The starting design is a 67-residue, three-helix minibinder that rests its first and third helices and its tail against a YkgJ family cysteine cluster protein from a Deltaproteobacteria bacterium.

Starting design: DETERVIEFAEFLKKSAKPSKSEEEYEEIKSLVEEIQKAVSDEDGSWEKAGVLLQKLFFVANARPIN

Target: MLSLEYIIERYEHLIKKADKTFEETAEKYKEYVRCVLHCADCCHAMFGLFLIEAYYIKNKFDKLDPEVQRAALERAKSADVTLKEIEKKLRAEREKSENTAEQSLSMMRVRCPLLDDNDECILYEYRPLTCRVYGIPTSIHGKAHVCNKSAFKPGSYYPVYNLDEAYQELYYLSRQLLSWEAGKELDKASLLISMSKCISTPTDQLLAEVFK

Folding the sequences together gives this model.
Amino acid sequence: MLSLEYIIERYEHLIKKADKTFEETAEKYKEYVRCVLHCADCCHAMFGLFLIEAYYIKNKFDKLDPEVQRAALERAKSADVTLKEIEKKLRAEREKSENTAEQSLSMMRVRCPLLDDNDECILYEYRPLTCRVYGIPTSIHGKAHVCNKSAFKPGSYYPVYNLDEAYQELYYLSRQLLSWEAGKELDKASLLISMSKCISTPTDQLLAEVFK
Amino acid sequence: DETERVIEFAEFLKKSAKPSKSEEEYEEIKSLVEEIQKAVSDEDGSWEKAGVLLQKLFFVANARPIN
């Protein structure tokens, strides 16, 4: 069983490596990378958190000023309302006789609770992995993808960050964390945690929750 | 239950993507949804990869391919 310190060091190495790749690509392809202060497009994607990410973020969140925490928890309640509205639409669509065409991916977006009223992330230094690389070419599902806001040209060759491998490492670290903290070897490391649940749930309860 | 909810959500996301995605992009999403359904339906540890596959699905739904 790996020590907690070692697990956290490996996670920090993974995100540091991701940041290095972003910085190298942004330096070489300045005009194609459109990540700017107050761009919050990726903060509305429905990305979940692997357990190792949720654990890390929660520990940092708990150290924020209480007023900053309170405001984020209020935004988390709003995010939960949005999620319930999406679930209501899903149920309504199942009950219709025809496959409705008015649905779009724009309805599948939720504002991250860590995004403040100035479109700045309150835990920017401690962002989960996906947020760090979304703006540069990444290998996902065996193919290169990038944020729609970027200027990278279709059909061109660019260096890519291997996000497939990174997600497998996040799963592995999450599995090790469950083994360490709970003394269990559970496959619950595969489940995603919403940012809303992450900041709203005590750390020991996050590790104790079994999603099957 | 949770298996049914995951399958329904993945199918809904696929349906919502069809109007705005190219045929090639839609086939990628369709492939991911099929992998998710298999992962949550198998009894021999199928849930092991479900979160990884769902995260990939969210990524490709919000991003665009380059090549």

Helix 1 lies against target L90, L105 and M108, and helix 2 reaches target H141. Helix 3 covers target F47, Y134 and I140, while the tail follows target A144 to V146. Residues belong to the binder unless marked as the target's. All structures and binding changes come from computational prediction rather than measurement. Each trial alters the parent sequence, the best design so far.

## Trial 1

Problem: Does the W47->R, V52->W, R64->L variant bind more tightly than the parent sequence?

Solution: No, it is predicted to bind less tightly. L64 keeps its backbone hydrogen bond to target V146 but cannot make arginine's side-chain bonds to target S150 and F152. R47 loses packing against target L191. These losses may outweigh W52's added contacts.

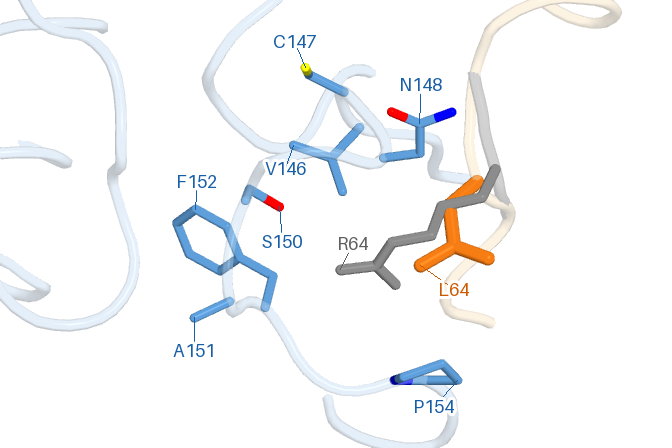
R64->L near target V146, S150 and F152, with the old side chain gray, the new one orange and target residues blue. These views use one predicted model apiece and draw its polar contacts as dashes; some don't hold up in repeat predictions, and the text doesn't count them.

## Trial 2

Problem: Do E28->N and E35->H disrupt association with the target?

Solution: Yes, predicted association weakens. The two helix 2 glutamates hydrogen-bond to target H145 and H141, respectively. Their replacements only graze these histidines, which may loosen this edge of the interface.

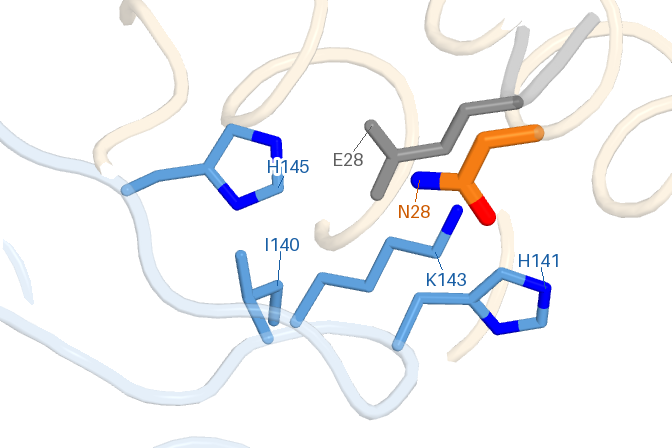
E28->N beside target H141, K143 and H145.

## Trial 3

Problem: Are E35->T and A63->L favourable for binding?

Solution: No, the prediction is unfavourable. T35 loses the bond to target H141. L63 gains packing around target Y134, but F59 and N62 lose their contacts with that tyrosine, suggesting crowding.

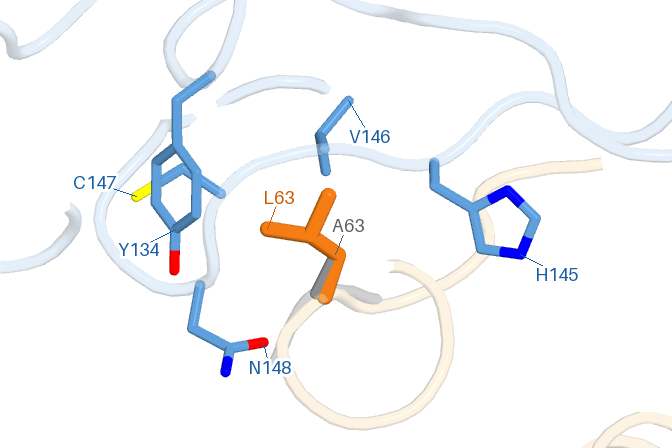
A63->L among target Y134, H145 and V146.

## Trial 4

Problem: Do L32->I and A63->M tighten binding?

Solution: No, modelled binding is looser. I32 preserves contact with target H141. M63, like leucine, settles against target Y134 while F59 and N62 lose their hold on it, so position 63 probably needs to stay small.

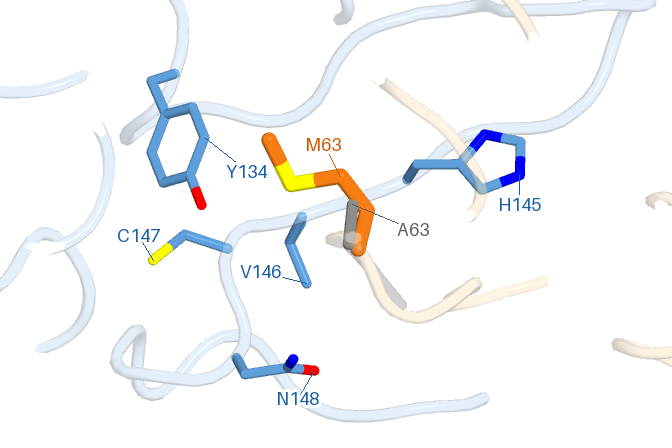
A63->M among target Y134, H145 and C147.

## Trial 5

Problem: Do E28->I and A61->M interfere with association?

Solution: No, predicted association is about the same. I28 gives up the hydrogen bond to target H145, but E25 forms one, possibly compensating. M61 makes less contact with target L105 than alanine does.

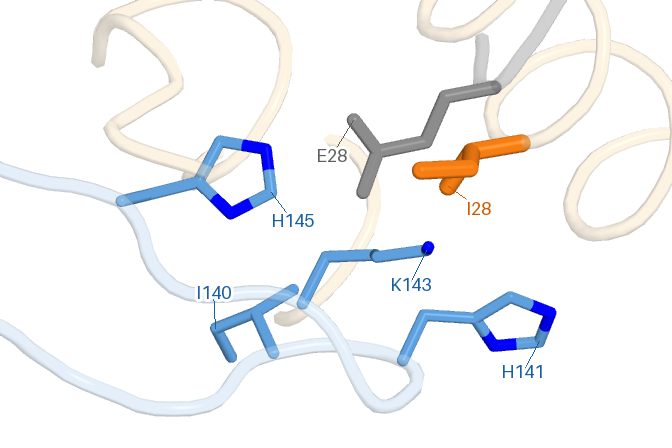
E28->I near target H141, K143 and H145.

## Trial 6

Problem: Is A17->G with V60->L a favourable change?

Solution: No, it is predicted to be strongly unfavourable. G17 loses packing against target L105, and glycine may destabilize helix 1. L60 still meets target I140 and H145, but neighbouring F59 loses contact with target T138. Neither substitution can be blamed alone.

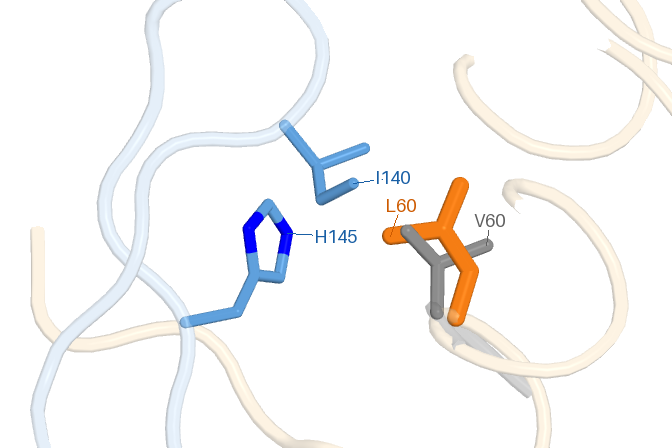
V60->L beside target I140 and H145.

## Trial 7

Problem: Does the E8->D, K21->Y, N62->W variant hold the target more tightly?

Solution: No, computed binding is far weaker. The shorter D8 loses the salt bridge to target R94, W62 loses hydrogen bonds to target R109 and N148, and Y21 remains peripheral. The binder shifts, perhaps to accommodate tryptophan's bulk.

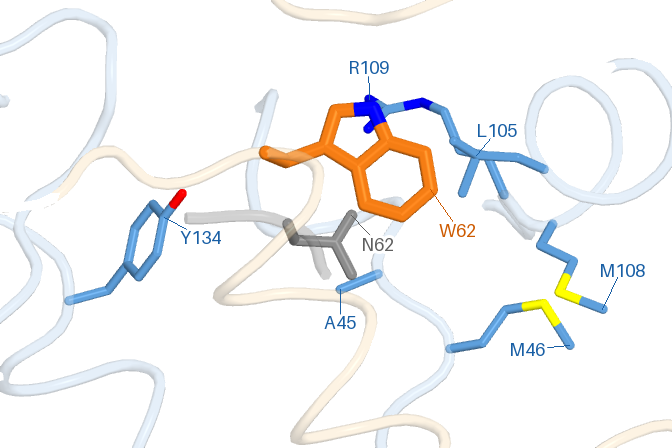
N62->W near target A45, R109 and Y134.

## Trial 8

Problem: Do A17->M and E28->L disrupt association?

Solution: No, it is essentially unaffected in the prediction. M17 only brushes target L105. L28 stays against target H141 while E25 again takes over the bond to target H145, suggesting that E28 is replaceable.

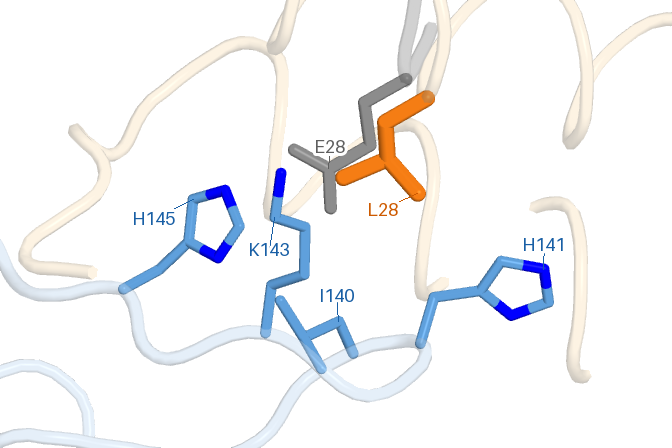
E28->L beside target H141 and H145.

## Trial 9

Problem: Does binding benefit from F12->I and R64->L?

Solution: No, predicted binding suffers. F12 spans target L90, E93, Q103 and M108, whereas the smaller I12 reaches only the first. L64 again forfeits the bonds to target S150 and F152. Either loss could matter.

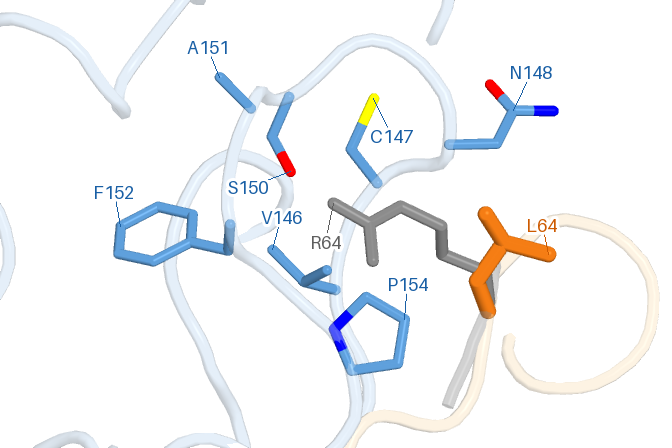
R64->L near target N148, S150 and F152.

## Trial 10

Problem: Is binding tighter with F58->M and N62->L?

Solution: No, it is expected to be about as tight. M58 keeps phenylalanine's contacts with target M46 and F47. L62 trades hydrogen bonds to target R109 and Y134 for packing against target F47 and L105, possibly an even exchange.

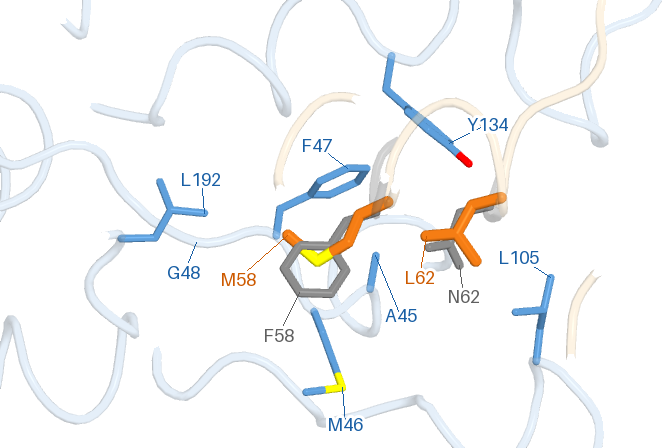
N62->L and F58->M near target A45, M46 and F47.

## Trial 11

Problem: Do F58->M and P65->N impair association?

Solution: No, predicted association improves, and both substitutions enter the parent sequence. M58 retains its partners, while N65 loses proline's packing against target H145. Nearby, N62 gains packing with target Y134, and A63 with target V146. Removing proline may let the tail settle differently, though its effect is not isolated.

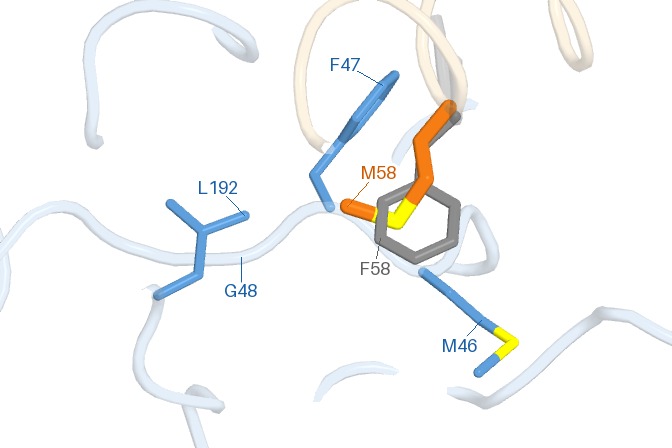
F58->M beside target M46 and F47.

## Trial 12

Problem: Are E48->K, M58->I and N62->K favourable together?

Solution: They are predicted to be neutral. K48 exchanges target Y171 for target D187, and I58 loses contact with target M46. K62 bonds to the backbone of target M108 instead of to target R109, and keeps its own backbone bonds, which may explain the tolerance.

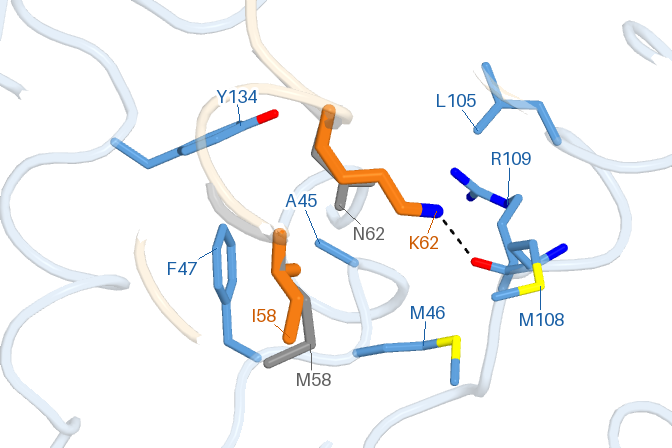
N62->K and M58->I near target F47, M108 and R109.

## Trial 13

Problem: Does the R5->T, R64->K, N65->R variant bind more tightly?

Solution: No, modelled binding hardly changes. T5 gives up only a marginal contact with target E87. K64 preserves the bonds to the backbone of target S150 and F152, suggesting that either positively charged donor serves. R65 gains packing but approaches the like charge of target K143.

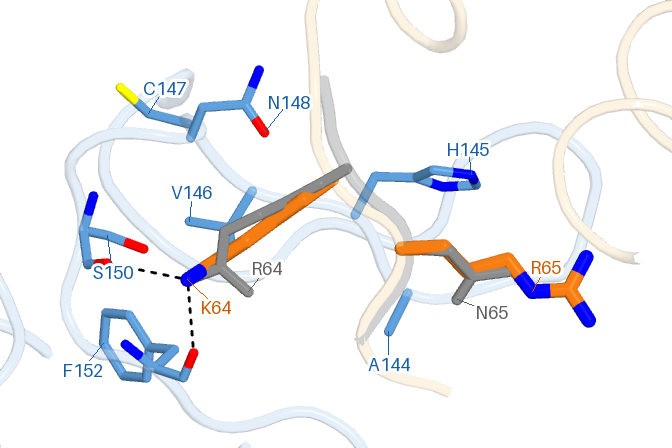
R64->K and N65->R near target H145, S150 and F152.

## Trial 14

Problem: Do F9->L, S16->L and F59->H disrupt association?

Solution: No, computed association strengthens, and all three join the parent sequence. L9 largely withdraws, but L16 adds packing against target L90, Q103, L105 and M108, a mostly nonpolar patch suited to leucine. H59 packs less widely than phenylalanine but hydrogen-bonds to target T138. Either gain could contribute.

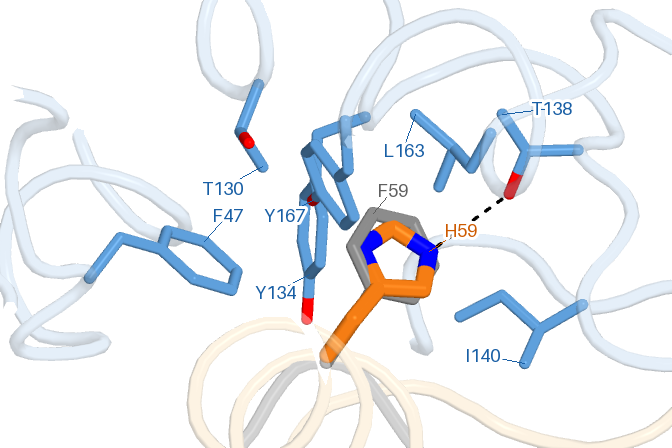
F59->H among target F47, Y134, T138 and I140.

## Trial 15

Problem: Do S20->D, L54->H and N67->D favour binding?

Solution: The predicted effect is neutral. D20 and D67 add hydrogen bonds to the backbone of target L105 and G155, respectively, while H54 loses most of leucine's contact with target L192. These changes may cancel.

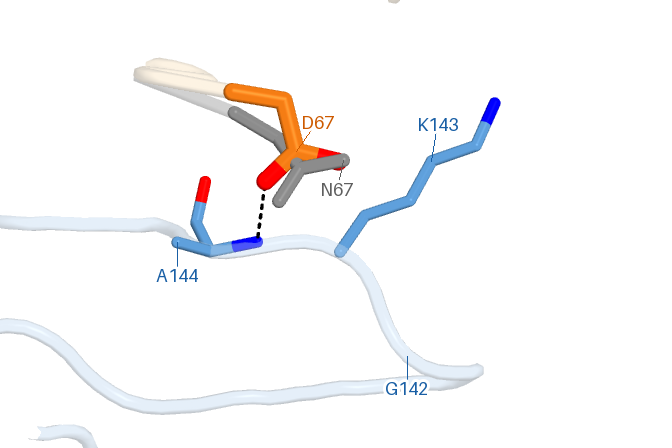
N67->D beside target K143 and A144.

## Trial 16

Problem: Do L32->F, W47->Y and N62->W give tighter binding?

Solution: No, predicted binding is much weaker. F32 gains packing against target I140 and H141, while Y47 loses hold of target L191. W62 keeps its backbone bonds but loses those to target A45 and R109. The binder shifts again, suggesting that tryptophan is too large here.

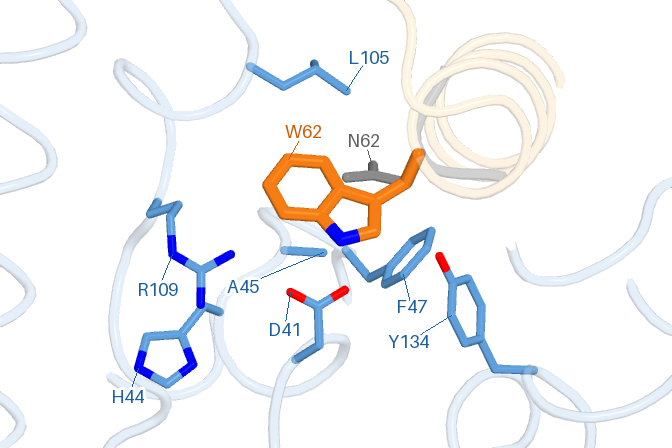
N62->W among target H44, A45, R109 and Y134.

## What the target wants

The best design comes from trial 14 and carries F9->L, S16->L, F58->M, F59->H and P65->N.

Final design: DETERVIELAEFLKKLAKPSKSEEEYEEIKSLVEEIQKAVSDEDGSWEKAGVLLQKLMHVANARNIN

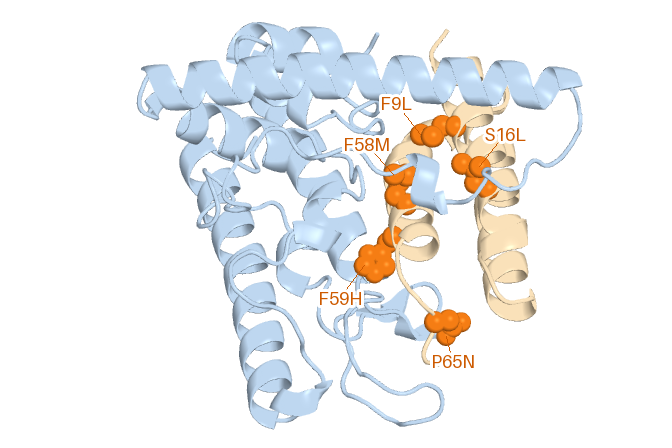
The final complex, with the target pale blue, the binder pale orange and side chains that differ from the start as orange spheres.

The predictions favour large nonpolar side chains at binder positions 12 and 16, around target L90, with E8 reaching target R94. On helix 3, they favour a hydrophobic residue at 58 and a ring at 59, where histidine can also bond to target T138. W47 and V60 remain in the best design, as do the untested contacts Q55 and K56. In the tail, they favour a long, positively charged donor at 64, and proline is unnecessary at 65.

Position 28 accepts nonpolar residues, and 62 accepts asparagine, leucine or lysine. The predictions argue against tryptophan at 62, bulk at 63, leucine at 64, replacing E35, and pairing G17 with L60. Because every trial combines substitutions, each of these preferences remains an inference.